Q: What is the starting design, and how does it sit on its target, the bacterial PTS sugar transporter subunit IIA?

Target: MRLNEYLRADLVLTGLDAGDRNGVIDALAEHLTGSGVVADARGAARALLKREQAFTTAMGHGMALPHATLPGLERAVLMVALAARPIQFGPDETDPVRIFFVLLSPPGREGEHIKLLARICRLVRHPGFVDELSAAGDGVEVVRVIRRVDEQHV

Starting binder: SFRKILENFKRAVDKADTEGILTLVFAFLKGYVNADDNLSPKVQKEVDQLRDDVIEYVAKKAQ

The predicted pose of the binder on its target:
């Protein structure tokens, strides 16, 4: 599974500025709706929040992987967000998050959803990836970093 | 042992419903992301192959 076909510069939000977890989730949902890939910002925010409340997607290393199934999607949607400053997204105050990989999938495509999550986690382990991604200045640069690393892995 | 961990994980996946499978997969992936980087290149390739095999197994079970 490769990420290249899911990567779009307009599905990147840089300079995300939110005070807490719920503010982050609202900003993510608004960006997805503003980009035209999600019709219902409230529905997307509720799905992401419900998943996050069950078990945080904060992963360490300044990263989180908010994800959910969302009815009405034709295909999986990948979004990337870079916060302007680290945000307390998960319950652990010692693990603030700056980088968000957001994955929404249609119901009934759980196999694809799982493979996409796994692919993202593989890239996160690539030496230098998180640092390069943190230094990216806009959506085009974010996509370029992700695509370059994704192309190096089988 | 690593084999026992994988066997226990597969048993948990076999018993879970779809939401349970997704929860277990995320926990597995979080452990993978935070795993130690001190492995030799050969051992790291073996670990990566085992991870890939686990993900393929779980993805088929979730369908």

A: The binder's second helix makes most of the contacts. Its Leu22, Val25 and Leu29 lie along the target helix carrying Ile114, Ala118 and Cys121, while its Phe26 rests near target Phe55 and Met59. The following loop meets target Arg125, and the third helix leans on target Lys115. All structures and outcomes here come from computation, not from experiment.

Q: What does Leu29Arg do?

A: It is predicted to destabilize the complex severely. Leu29 nestles against target Leu117, Ala118 and Cys121, and with arginine the binder cannot be placed reliably. A long, charged side chain probably cannot be buried in that nonpolar patch. The start remains the incumbent, the best design so far and the one each mutant is built on and compared with.

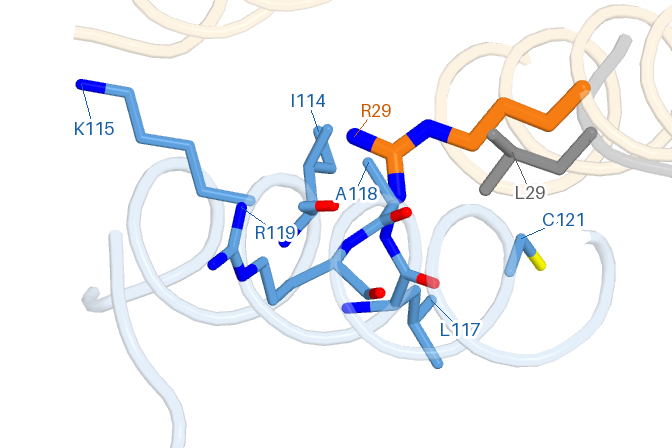
Leu29Arg overlaid on the earlier pose, with the old side chain gray, the new one orange, and target residues including Leu117, Ala118 and Cys121 blue. Dashes in these pictures mark polar contacts in a single prediction; some don't hold up in repeat predictions, and the text doesn't count them.

Q: And Thr23Ile?

A: This mutant is predicted to bind more tightly and becomes the incumbent. Threonine has no lasting contact, whereas isoleucine lies against target Arg51 and Phe55, plausibly because its larger hydrocarbon surface suits the aromatic ring and the arginine's stem. Binder Ala27, Val33 and Gln44 also gain contacts with target Phe55, Val124 and Arg125 respectively, although binder Glu56 loses its salt bridge to target Lys115.

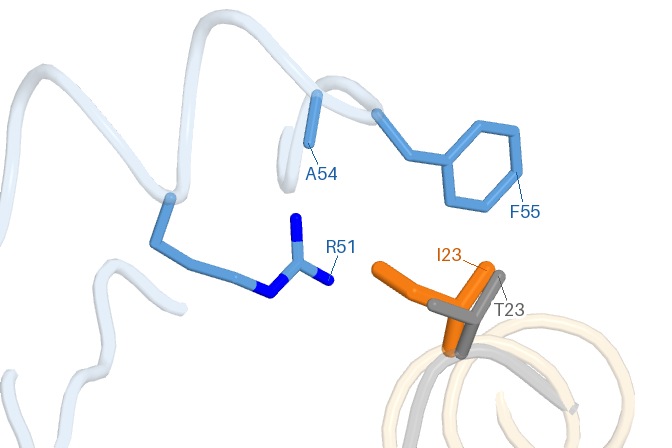
Thr23Ile beside target Arg51, Ala54 and Phe55.

Q: How does Val33Glu + Asp36Phe fare?

A: It ranks about level, so the incumbent stays. Glu33 gives up valine's contacts with target Met59 and Val124 and forms a salt bridge to target Arg125. Phe36 rests on that arginine, which aspartate only grazes. Binder Tyr32 meanwhile loses its hold on target Cys121 and Arg125, so gains and losses may cancel.

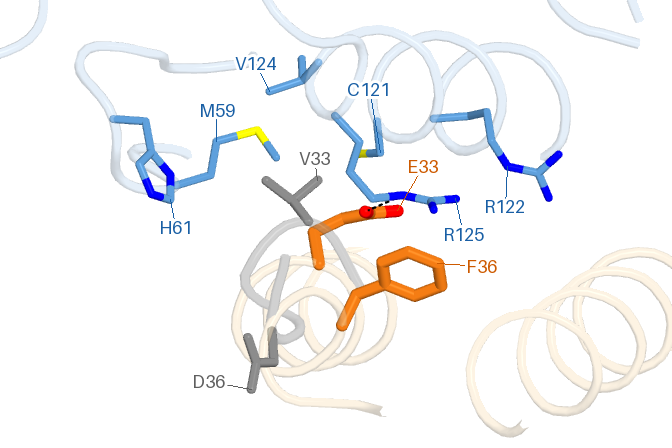
Val33Glu + Asp36Phe with target Met59, Cys121, Val124 and Arg125.

Q: What about Leu22Lys?

A: It is predicted to bind more weakly and is dropped. Leucine's packing against target Ile114 gives way to a hydrogen bond with target Thr69, and binder Thr18 and Val33 each lose a contact. The polar bond apparently does not repay the lost nonpolar packing.

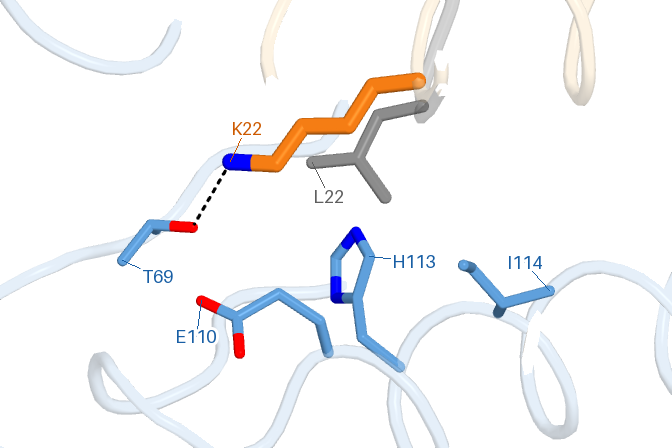
Leu22Lys among target Thr69, Glu110, His113 and Ile114.

Q: What happens with Leu22Ile + Val47Leu?

A: The pair is predicted to stabilize the complex, and both mutations carry forward. Residue 22 stays hydrophobic, with isoleucine meeting target His113 where leucine meets Ile114. In the third helix, Val47 has no stable contact and Leu47 just brushes target Arg125. A better fit at 22 is plausible, but neither mutation is seen alone.

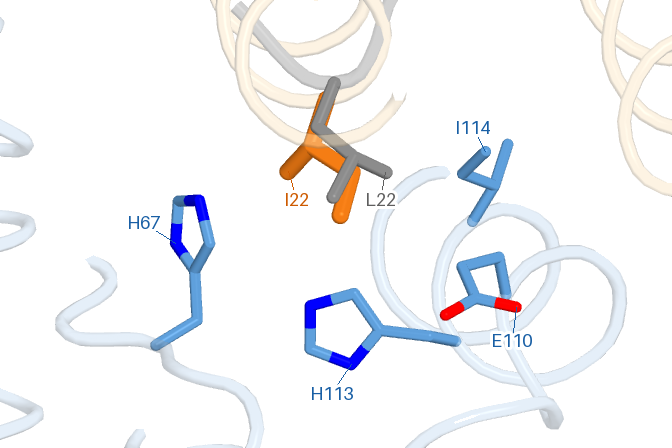
Leu22Ile near target His67, His113 and Ile114.

Q: What does Phe26Val change?

A: It is predicted to be harmless but no improvement, so phenylalanine stays. The ring spans target Phe55, Thr57, Met59, Leu65 and His67, while valine reaches only Met59. Binder Lys30 also loses its hydrogen bond to the backbone of target Ala58. The contacts do not explain why this costs so little.

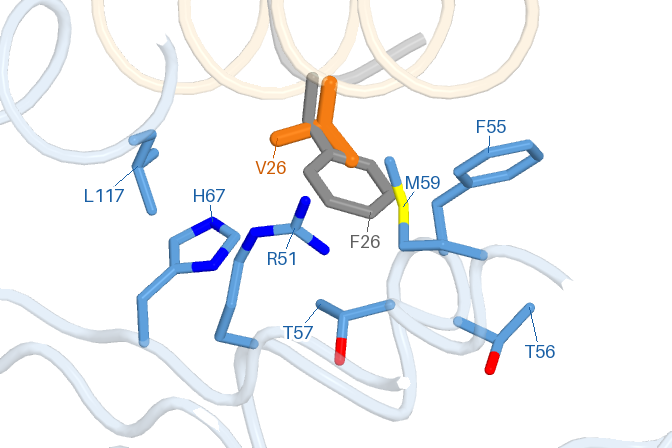
Phe26Val facing target Phe55, Thr57, Met59 and His67.

Q: And Asp36Pro + Val58Ala?

A: This mutant is computed to be favorable and becomes the incumbent. Asp36 hardly touches target Arg125, whereas the backbone of Pro36 hydrogen-bonds to it. Ala58 largely withdraws from target Ile114, and binder Ile55 and Ala59 gain contacts with target Lys115 and Gly111. Proline may steady the loop, and alanine may let the third helix settle closer, but their shares cannot be separated.

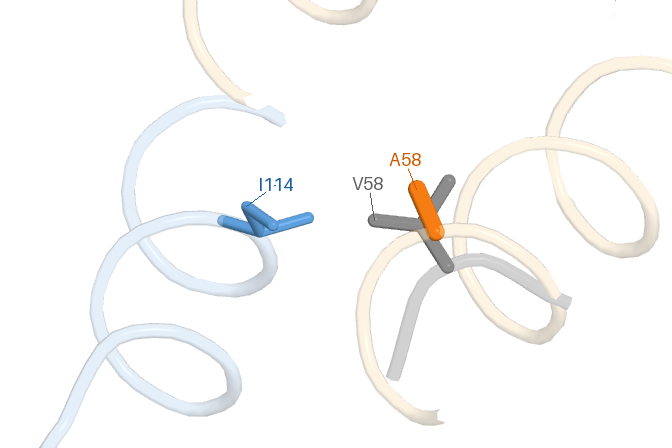
Val58Ala next to target Ile114.

Q: How does Phe26Val do on this incumbent?

A: It ranks about the same and is not kept. Valine again retains only target Met59, and binder Ile23 and Ala27 let go of target Arg51 and Phe55. The salt bridge from binder Glu56 to target Lys115 returns, perhaps offsetting part of that.

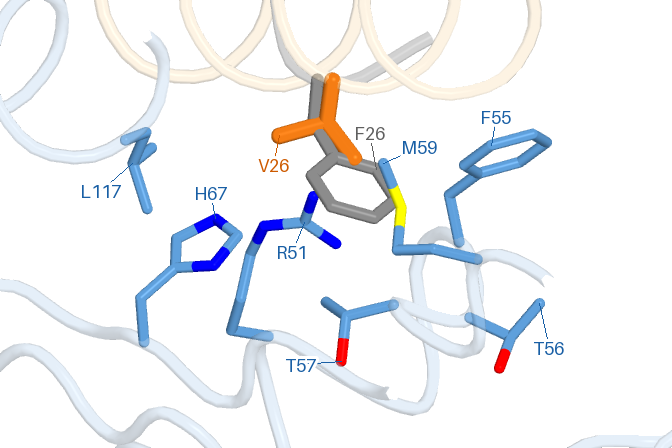
Phe26Val with target Arg51, Phe55 and Met59.

Q: What about Ala35Val + Arg51Gln?

A: The pair is computed to be neutral, and the incumbent holds. Residue 35 bonds to target Arg125 through its backbone with either side chain. Binder Arg51 lies against target Arg122, positive beside positive, while glutamine hydrogen-bonds to that arginine and to the backbone of target Ala118. This looks like better chemistry, yet no net benefit appears.

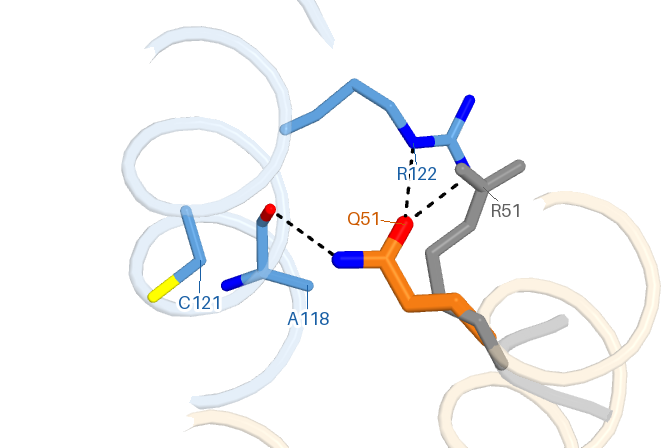
Binder Arg51Gln beside target Ala118, Cys121 and Arg122.

Q: And Phe26Val + Asp37Ser?

A: Predicted binding is essentially unchanged, and neither mutation is adopted. Valine keeps target Met59 alone of the ring's partners. Serine gives up aspartate's faint touch on target Arg125, which suggests that this loop position contributes little here.

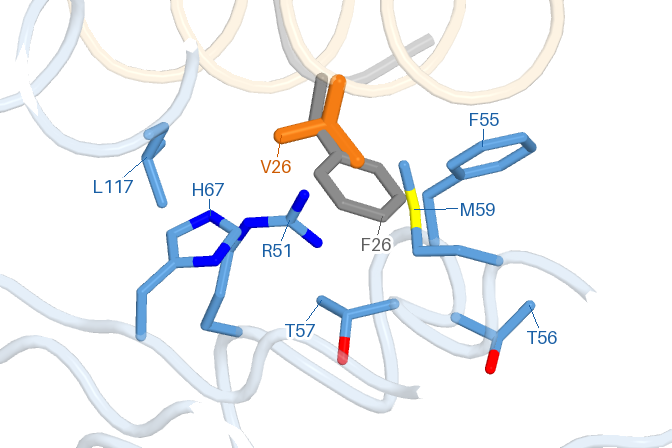
Phe26Val near target Phe55, Met59 and His67.

Q: What does Asp37Met + Arg51Lys do?

A: It ranks alongside the incumbent without replacing it. Methionine lies more fully against target Arg125 than aspartate does. Lysine keeps the positive charge but only skims target Ala118 and Arg122, so it may shed some repulsion along with arginine's packing.

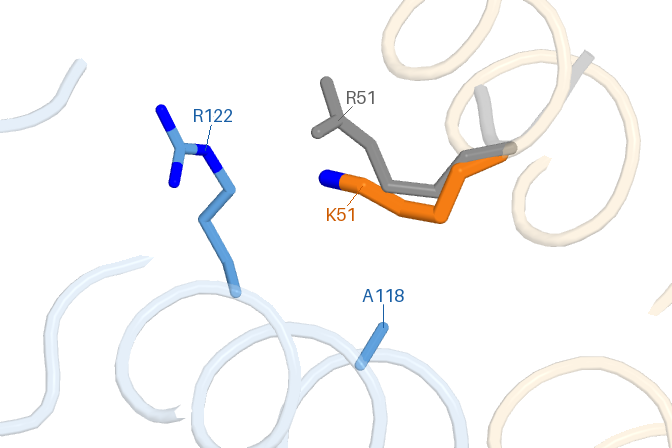
Binder Arg51Lys with target Ala118 and Arg122.

Q: How about Phe26Leu + Arg51Gln?

A: This is predicted to be neither helpful nor harmful, so it is set aside. Leucine reaches the same target residues as phenylalanine, and Gln51 again replaces a like-charge contact with hydrogen bonds to target Ala118 and Arg122. Binder Ile23 and Lys30 lose their links to target Arg51 and Ala58, possibly balancing any gain.

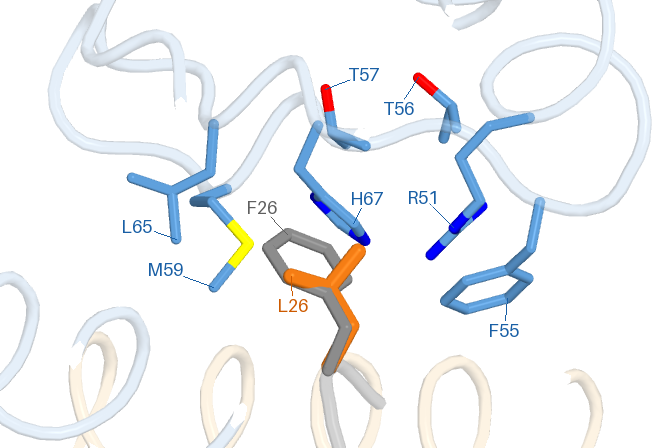
Phe26Leu among target Phe55, Thr57, Met59, Leu65 and His67.

Q: What comes of Val33His + Ile55Ala?

A: The computed effect is negligible, leaving the incumbent in place. Histidine keeps target Met59 and exchanges target Cys121 and Val124 for Met63 and a hydrogen bond to the Gly60 backbone. Alanine loses most of isoleucine's packing on target Ile114, Lys115 and Ala118, while binder Glu56 regains its salt bridge. The mutations may offset each other, or both may be tolerated.

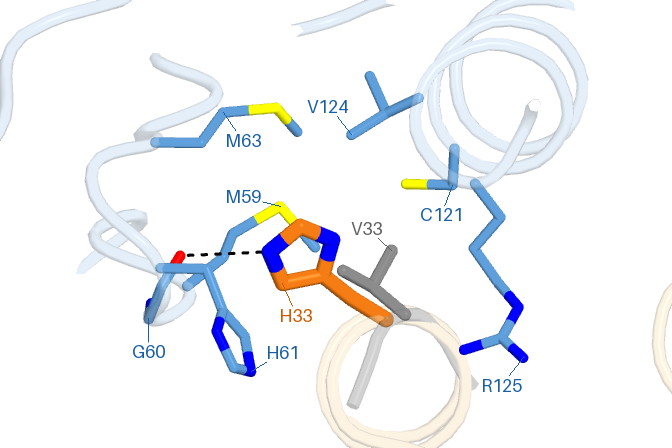
Val33His beside target Met59, Gly60, Met63 and Cys121.

Q: And Phe26Val + Pro36Asp?

A: It ranks about even and is not carried forward. Valine again touches only target Met59, and aspartate loses proline's backbone bond to target Arg125. That cautions against crediting proline alone for the gain from Asp36Pro + Val58Ala.

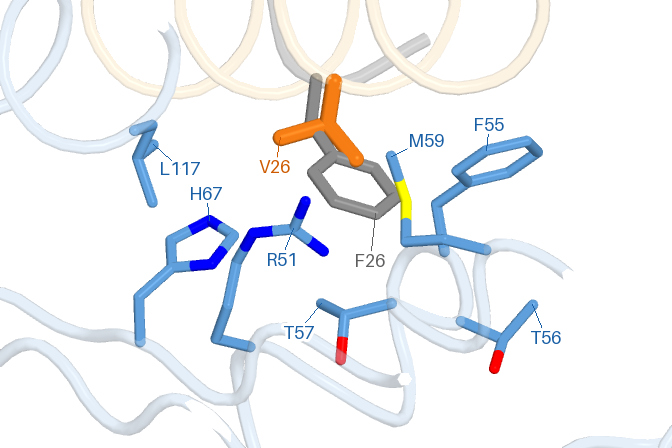
Phe26Val opposite target Phe55, Thr57 and Met59.

Q: What does Phe26Val + Gln44Glu give?

A: The complex is predicted to be about as stable, so the incumbent stays. Valine sheds the same ring contacts, while glutamate turns glutamine's hydrogen bond with target Arg125 into a salt bridge. Since Phe26Val alone is also neutral, the charge seems to add little.

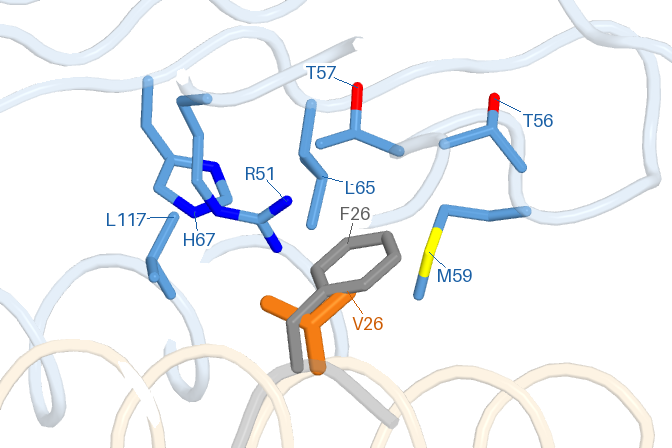
Phe26Val with target Thr57, Met59, Leu65 and His67.

Q: What about Arg3Gln + Phe26Val?

A: It is computed to be neutral and is not retained. Residue 3, in the binder's first helix, makes no persistent target contact in either form. Valine keeps only target Met59, and the surrounding contacts shift as they do for Phe26Val alone on this incumbent.

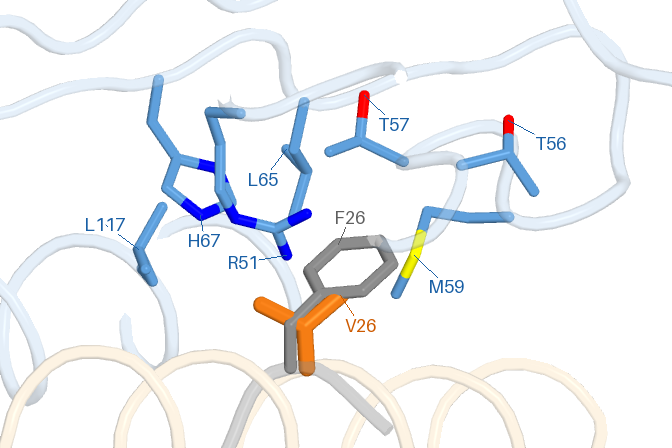
Phe26Val near target Arg51, Met59, Leu65 and Leu117.

Q: Which design is best overall?

A: The one carrying Leu22Ile + Thr23Ile + Asp36Pro + Val47Leu + Val58Ala. It ranks far higher than the start, and its interface is predicted with confidence.

Final binder: SFRKILENFKRAVDKADTEGIIILVFAFLKGYVNAPDNLSPKVQKELDQLRDDVIEYAAKKAQ

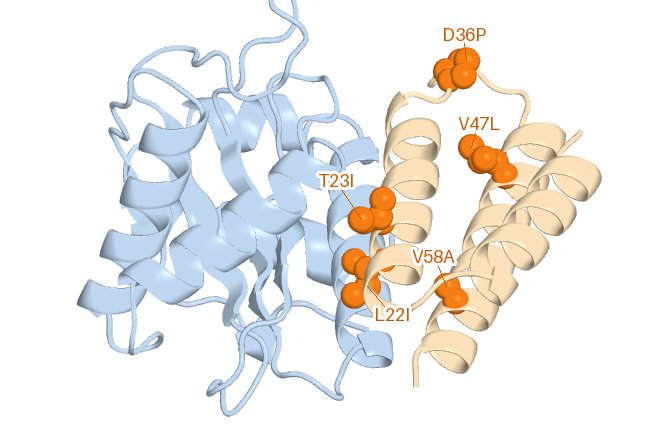
The whole final complex, with the target pale blue, the binder pale orange, and side chains that differ from the start as orange spheres.

Q: What does this target want from a binder?

A: The predictions favor a nonpolar face on the binder's second helix: leucine at 29 against target Leu117, Ala118 and Cys121, isoleucine at 22 against target His113 and Ile114, and isoleucine at 23 against target Arg51 and Phe55. Position 26 accepts phenylalanine, leucine or valine, so a broad set of contacts need not make a side chain essential.

They also favor Leu47 together with Ile22, and Pro36 together with Ala58, though individual contributions are unresolved. Extra hydrogen bonds or salt bridges to target Arg122 and Arg125 bring no clear predicted gain. What to avoid is a long, positively charged side chain in the nonpolar face, at 22 and above all at 29.